The target was the bacterial ribonuclease VapC.

Target sequence: MIAFLDATAVIYAVEGTAVWAEALKQQLRQLAISDESSAGGLQLAISRLSWLECRVGPLRRQDAAALARFDAFFLHPDLEWVELSPAVVERATLLRARHNLRTPDALQAASCLQLGADTVMVTGDAGFQRVPALRLALVNGDEGGE

Starting minibinder sequence: EEIEEEFARYFFLMRIMFENIYRKKGRSALLSTLGKYFRRSVERHREEIEELSSGRSREEVEPVLAAQLIAFGAHLMSILKEILA

Structure prediction before any mutation:
């Protein structure tokens, strides 16, 4: 099982509320259990775009602590990266044209689809429901208005 | 310290990835992955000092990042104890 985290999932895990972080944790635990019972693990993946999206804020604020927290996740050797290849960009182009996604969202969706149709996108953004090809695990809570 | 508590809120992502390696490839791969991860973190630590010290004193930034690296190491050891228990 591959769980693809979009930038919102990573940002909220690092800088979001404890309620949101717990909701994310529950979704990831459920995915790890549901696919392989007791034998398999959960492979995490992200788009290279998330390097940009997550790090711009901390760099602009000169916030060393926040940057270190994002980099702790990004540096893990088992984290799978989807590069912004020509194929990913072309798929994002089609997704944006068909589903009226913003360019960053189209690139995230295309990155997820690059990993295969059974990859699950973990996101706080319900807007991805507009893409029928995506398998989604939405992370939101009644408490998460922020 | 307070830095340790900030890392704890999202450290479950690290635990998932280390657990995946352990389940699929065993103890030796887990320990090797930990070594690579720590080396990358030290290298990144130096890069972050450079990026954040542009126009500022390194003396103001280095102690903060050093404290975070120490707290980070403590959390990694805690994860290893739980996985290998």
């Amino acid at each position: 099982m591959i769980a693809f985290l979009d930038a919102t999932a990573v940002i909220y895990a690092v800088e979001g509320t404890a309620v949101w972080a717990e909701a994310l944790k529950q979704q990831l635990r459920q995915l790890a259990i549901s696919d392989e019972s007791s034998a398999g693990g959960l492979q995490l993946a992200i788009s290279r775009l998330s390097w940009l999206e997550c790090r711009v804020g901390p760099l602009r604020r000169q916030d060393a602590a926040a940057l270190a927290r994002f980099d702790a996740f990004f540096l893990h050797p088992d984290l799978e990266w989807v590069e912004l290849s020509p194929a990913v960009v072309e798929r994002a182009t089609l997704l944006r044209a068909r589903h009226n996604l913003r360019t960053p969202d189209a690139l995230q969706a295309a990155s997820c689809l690059q990993l295969g149709a059974d990859t699950v996108m973990v996101t706080g953004d319900a807007g991805f429901q507009r893409v029928p090809a995506l398998r989604l695990a939405l992370v939101n809570g009644d408490e998460g208005g922020e | 310290e307070e830095i340790e508590e900030e890392f704890a809120r999202y450290f479950f992502l690290m635990r998932i990835m280390f657990e995946n390696i352990y389940r699929k490839k065993g103890r030796s791969a887990l320990l090797s992955t930990l070594g690579k991860y720590f080396r990358r973190s030290v290298e990144r630590h130096r890069e972050e000092i450079e990026e954040l010290s542009s126009g500022r004193s390194r003396e103001e930034v280095e102690p903060v990042l050093a404290a975070q690296l120490i707290a980070f190491g403590a959390h990694l050891m805690s994860i290893l104890k739980e996985i290998l228990a």

Every structure and every effect on binding described here was predicted by computation, not measured.

The first design carried R9Q, and its predicted affinity for the target worsened. In the binder's first helix, R9 had only grazed target A13 and A21. Glutamine settled against A21, while elsewhere binder E51 lost its salt bridge to target R55. That distant loss may have mattered, but the local contacts did not explain the decline. The starting sequence remained the best design so far.

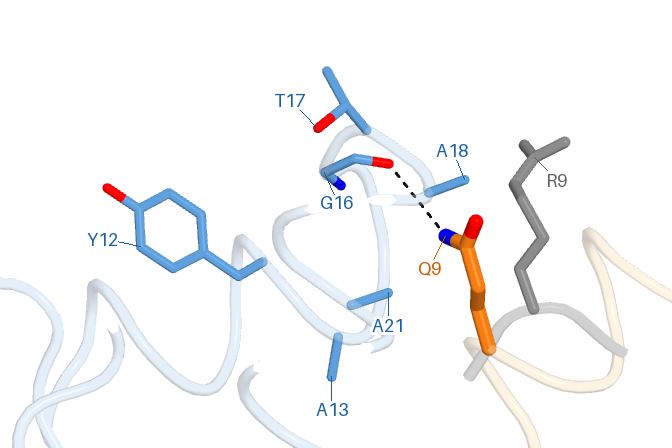
R9Q beside target A13, A18 and A21, with the old side chain in gray, the new one in orange and target residues in blue. Only one of the repeated predictions is pictured each time, with dashes for its possible hydrogen bonds; some don't hold up in repeat predictions, and the text doesn't count them.

With Y37R, predicted binding went down sharply. In the binder's second helix, Y37 had hydrogen-bonded to the backbone of target A72 and rested against A72, L75, H76 and P77. The arginine variant could not be placed reliably on the target and was discarded. A flexible, charged chain was probably a poor replacement for a flat ring on this largely nonpolar patch.

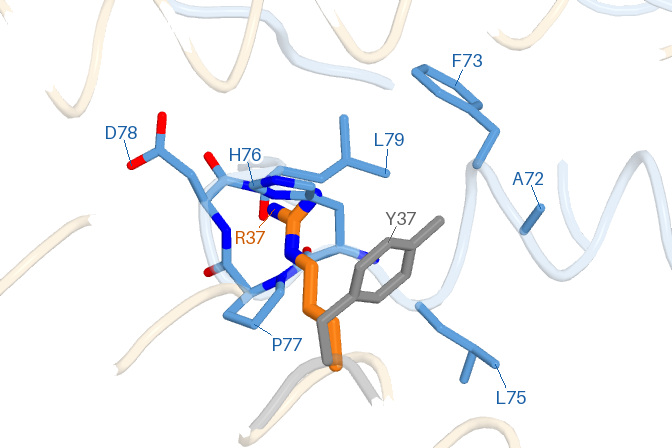
Y37R laid onto the earlier design's pose, near target A72, L75, H76 and P77.

For this binder, Y37H was predicted to help binding. Histidine kept the hydrogen bond to the backbone of target A72 and the contacts with A72, L75 and H76, though not P77. Elsewhere, binder Y10 reached target F73, and binder K24 gained a hydrogen bond to target Q43 and a salt bridge to D78, while some other contacts lapsed. The smaller ring may have let the helices settle more favorably. This became the best design so far.

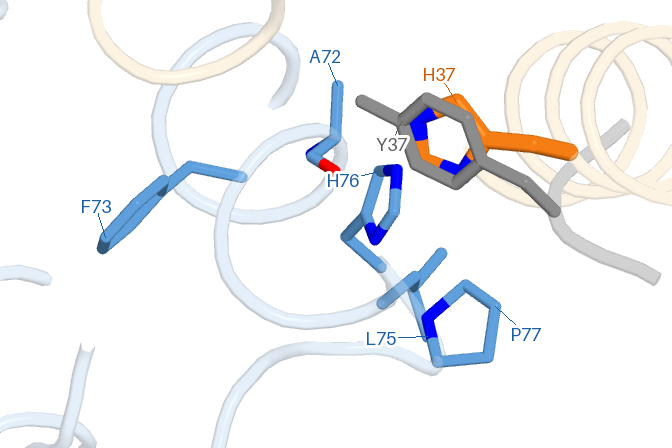
Y37H among target A72, F73, L75, H76 and P77.

F12L/E48N likely disfavored complex formation, according to the prediction. In the binder's first helix, F12 had covered target L24, K25 and L28, whereas leucine reached only K25. In the second helix, N48 replaced a repulsion from target D71 with a hydrogen bond but gave up a salt bridge to R55. Lost hydrophobic coverage was a plausible cost, though the two effects could not be separated. Neither substitution was kept.

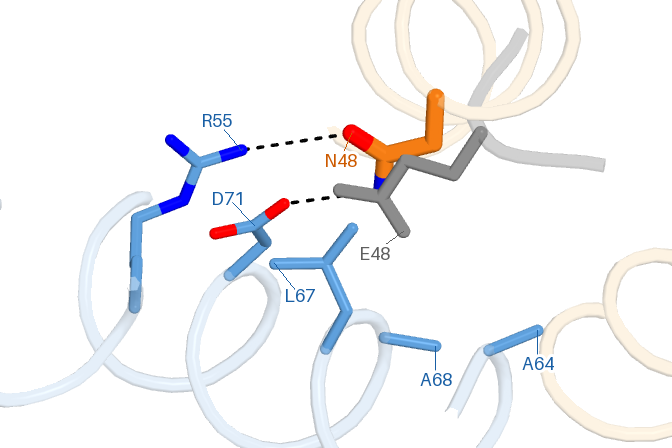
E48N near target R55, L67 and D71.

Given F18L/L52F, affinity was expected to decrease steeply. Binder F18, in the first helix, had leaned on target H76, and binder L52, in the second, on target Q62 and A64. One substitution removed a ring and the other added bulk, but no dependable bound arrangement emerged to show what either did. The pair was dropped.

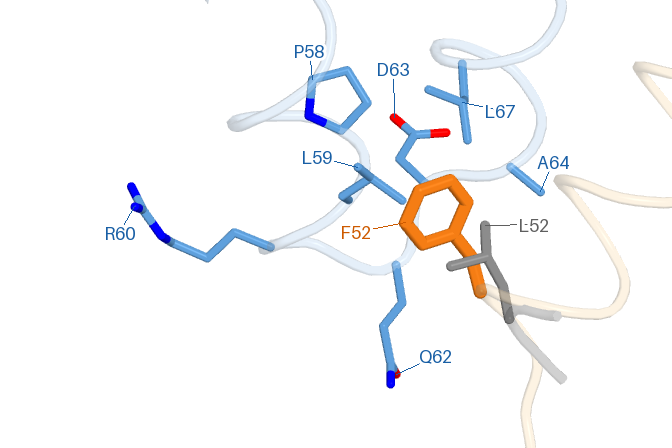
L52F laid onto the earlier design's pose, near target Q62, A64 and L67.

Next came F18L alone, and predicted affinity again worsened greatly, with the binder's position left uncertain. This substitution was therefore sufficient for a large loss, although that did not show L52F to be harmless. Leucine is hydrophobic too, so the result suggested that target H76 was better served by the shape or reach of an aromatic ring. The binder kept F18.

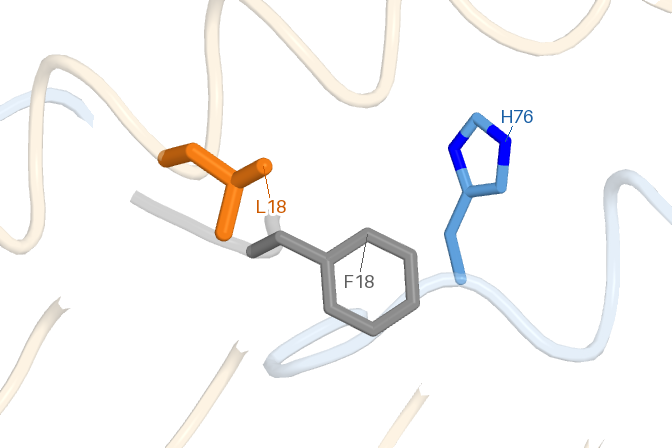
F18L next to target H76.

Under S41V/Q68N, computed binding went up. In the binder's second helix, S41 had hardly reached target A72, while valine nestled against both A72 and L75, a sensible match of nonpolar side chains. In the third helix, shortening Q68 to asparagine moved its contact from target A65 to A68. Binder K36 and H37 also picked up target P77. Either substitution could have driven the gain, and both joined Y37H in the best design so far.

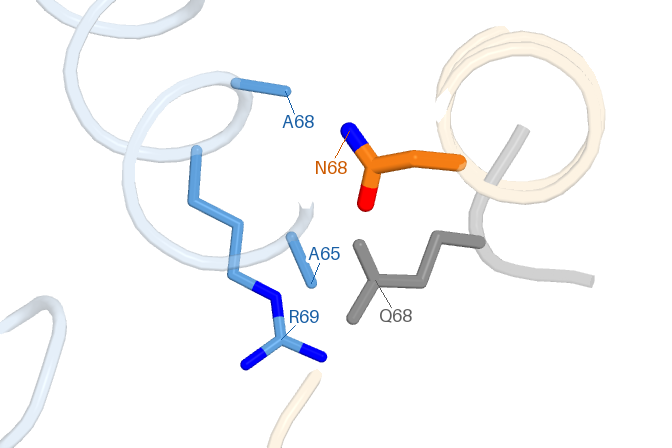
Q68N alongside target A65, A68 and R69.

In this background, R9Q/F18Y was predicted to be roughly binding-neutral. Binder Q9 preserved the hydrogen bond that R9 now made to the backbone of target G16, along with the A21 contact, but let go of T17 and A18. Binder Y18 lay against target H76 as phenylalanine had, consistent with a preference for a six-membered aromatic ring there. With no clear gain, the pair was not carried forward.

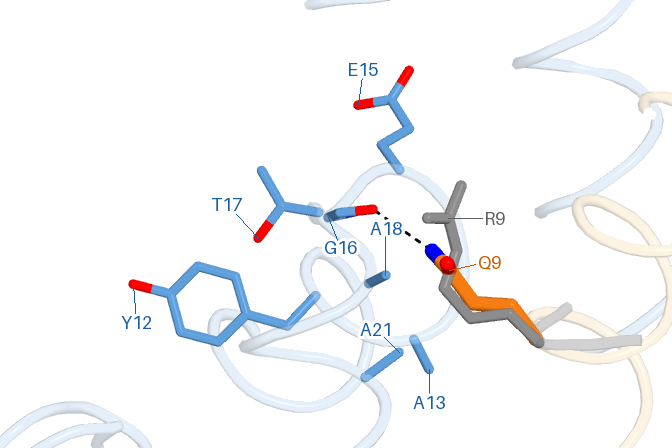
R9Q near target G16, T17, A18 and A21.

H37Y/R44A likely left modelled complex formation about unaffected. The binder's restored tyrosine held the same hydrogen bond to the backbone of target A72. Further along the second helix, alanine gave up R44's salt bridge to target D71 and most of its contact with L75, but also removed a positive charge near target R55. Since histidine had earlier outperformed tyrosine, opposing effects may have cancelled. The best design so far was unchanged.

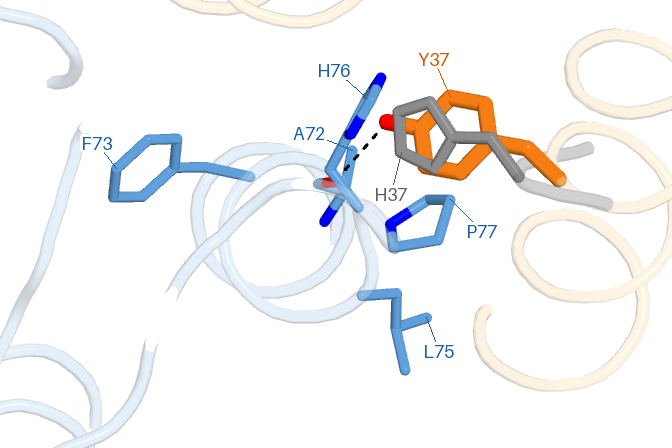
H37Y beside target A72, L75, H76 and P77.

With I21V/V64E in place, affinity was expected to increase. In the binder's first helix, V21 touched target D78 as isoleucine had. In the third, E64 kept the contact with target A64 but brought a negative charge near D63, so the local changes offered no obvious explanation. The benefit may have been indirect, as binder N20 gained hydrogen bonds to target Q43 and D78, and binder I16 regained target L44. Both substitutions entered the best design so far.

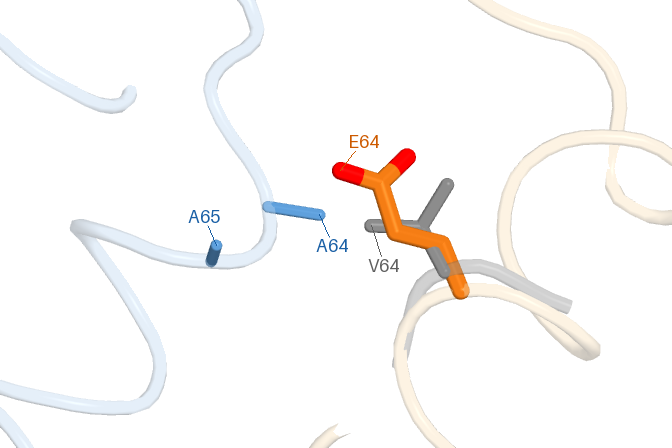
Binder V64E near target A64 and A65.

The next design introduced R40Y/R44L, and its predicted affinity was far worse. In the binder's second helix, R40 had hydrogen-bonded to the backbone of target L75 and touched P77. Binder R44 had lain along target W51 and L75 and formed a salt bridge with D71. Neither replacement held a lasting contact with the target. Because R44A had been tolerated alongside H37Y, losing R40 was a reasonable suspect, though it was never tested alone. Both arginines stayed.

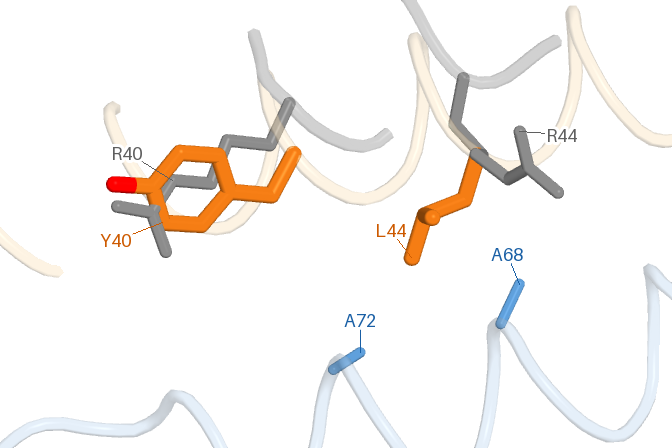
R40Y/R44L with the old binder laid onto the new pose, near target A68 and A72.

When E6K/R9Q was made, predicted binding more or less stayed put. Reversing the charge at binder position 6, early in the first helix, removed a salt bridge to target R69 and left lysine just brushing E15 and G16. Binder Q9 formed hydrogen bonds to the backbone of target A13 and G16, where arginine had only skimmed A18. These bonds may have offset the lost bridge. The pair was not adopted.

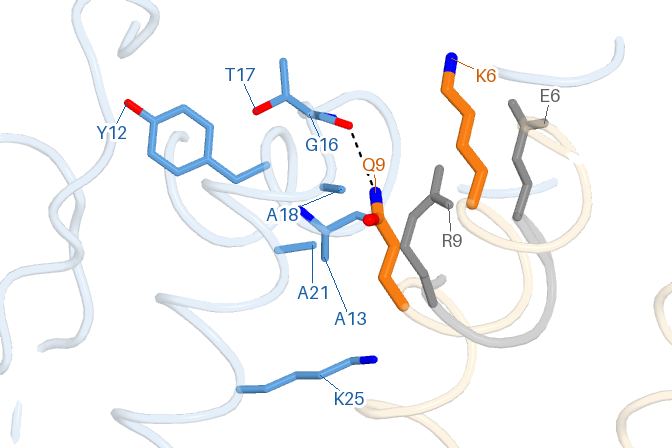
E6K/R9Q near target A13, G16, A18 and A21.

For this binder, T33L/R56Q was predicted to hinder binding severely. Binder T33, in the second helix, had sat against target P77, while binder R56, in a loop, had touched target Q62 and hydrogen-bonded to its backbone. Leucine added bulk and glutamine shortened the reach, but without a trustworthy placement of the variant, the cause remained open. Both were set aside.

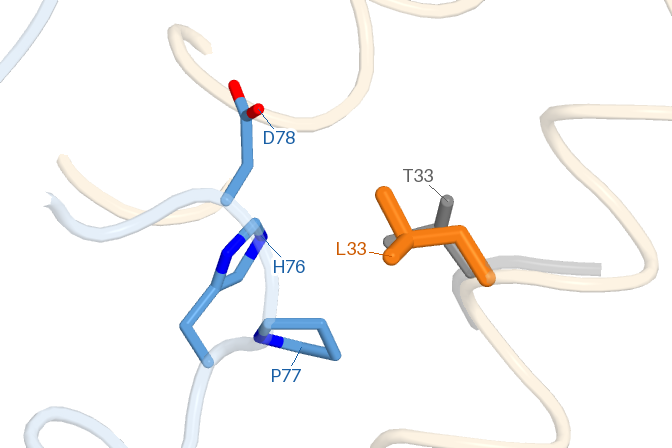
T33L beside target H76, P77 and D78.

F12Y/E48R strongly disfavored complex formation in the prediction. Binder F12 had lain across target L24, K25 and L28, and binder E48 against target L67, A68 and D71. Arginine might have seemed a better neighbor for the acidic D71, yet no convincing complex formed. Burying tyrosine's hydroxyl among leucines could have been costly, as could placing arginine near target R55. Neither substitution was retained.

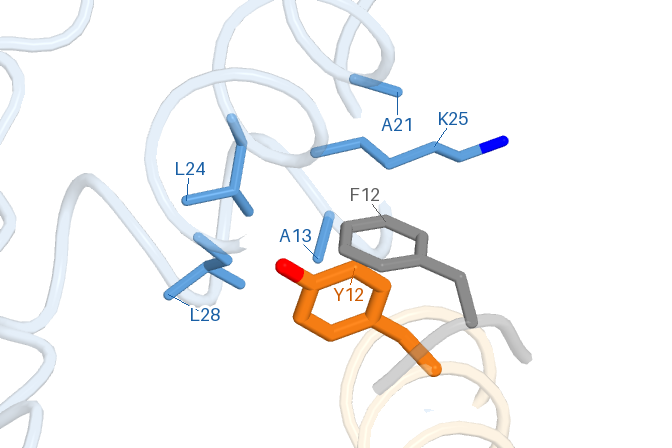
F12Y laid onto the earlier design's pose, near target L24, K25 and L28.

In the case of I16A/H37N, affinity was expected to fall a long way. In the binder's first helix, I16 had filled a hydrophobic patch of target L28, L42 and L44, which alanine no longer reliably reached. Binder N37 hydrogen-bonded to the backbone of target L75 instead of A72, and binder N20 lost its bonds to target Q43 and D78. Both the missing bulk and the missing ring may have contributed, and the design was dropped.

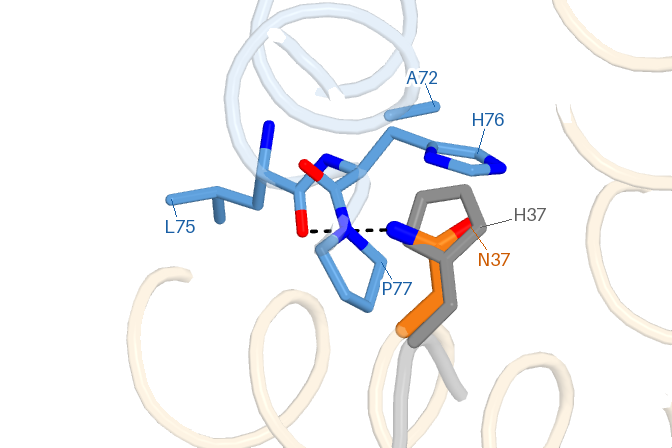
H37N among target A72, L75, H76 and P77.

Then came F18H/E64D, for which computed affinity worsened markedly. Binder H18 still touched target H76 and even added a hydrogen bond to it, while the shorter acid at binder position 64 shifted from target A64 to A65. These contacts did not account for so large a loss, although elsewhere binder R40 slipped off target P77 and binder E48 off target A68 and D71. An extra hydrogen bond was no guarantee of a better design, and the pair was left behind.

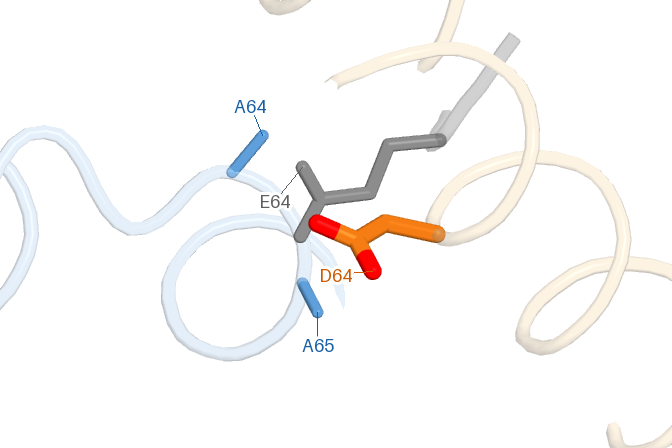
Binder E64D near target A64 and A65.

With Y10W/F12D, predicted binding went far down. In the binder's first helix, Y10 had fitted against target V14 and R69 and hydrogen-bonded to the R69 backbone, while binder F12 had covered target L24, K25 and L28. The variant had no well-defined position on the target. Aspartate was probably ill suited to the leucine patch, and tryptophan may have been too large, but neither was tested alone. The pair was rejected.

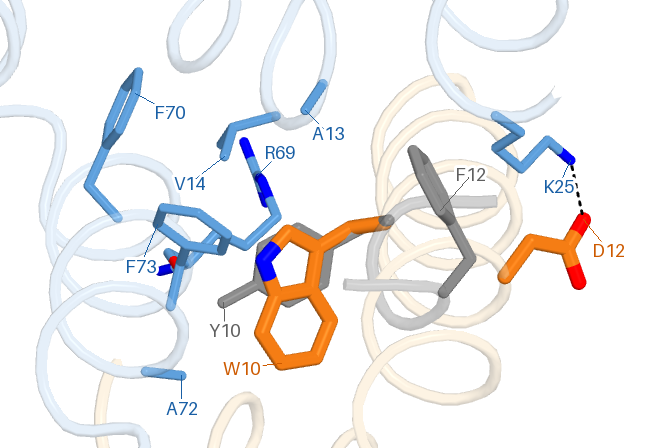
Y10W/F12D near target V14, K25, R69 and F73.

The best design overall carried I21V/Y37H/S41V/V64E/Q68N. It was predicted to bind far better than the starting design, and its interface was modelled with confidence.

Final sequence: EEIEEEFARYFFLMRIMFENVYRKKGRSALLSTLGKHFRRVVERHREEIEELSSGRSREEVEPELAANLIAFGAHLMSILKEILA

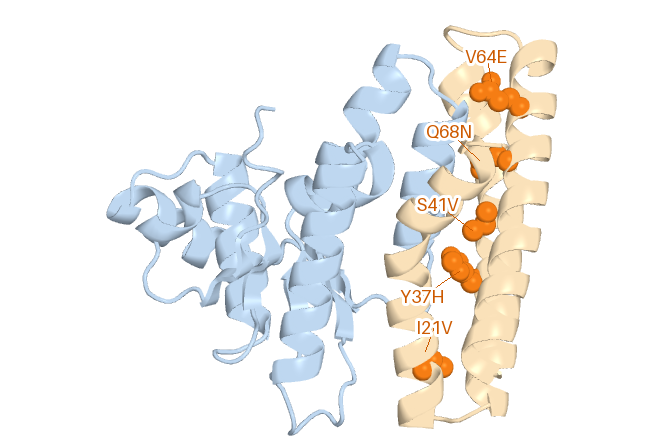
The whole final complex, with the target in pale blue, the binder in pale orange and the side chains that differ from the start as orange spheres.

Against VapC, the predictions favored a binder with large hydrophobic side chains along its first helix. Binder F12 and I16 covered the target's leucine-rich patch of L24, L28, L42 and L44, and binder Y10 met target V14 and R69. Binder L13, M14 and M17, which were never varied, gathered around target F73. Facing target H76, binder position 18 did well with phenylalanine and appeared to accept tyrosine. Nearby, binder N20 supplied hydrogen bonds to target Q43 and D78.

On the second helix, the predictions favored a ring at binder position 37 that could hydrogen-bond to the backbone of target A72, with histidine ahead of tyrosine in the direct comparison. They also supported keeping binder R40 within reach of the target's L75 backbone. The binder's small nonpolar V41 and V21 were favored together with N68 and E64 respectively, while its positions 6, 9 and 44 tolerated some paired changes, although R9Q alone fared worse.

The clearest things to avoid in the binder were leucine at position 18 and arginine at 37, each sufficient for a large predicted loss. Paired substitutions also warned, less specifically, against shrinking I16, making F12 smaller or more polar, and replacing R40 and R44, or T33 and R56, together.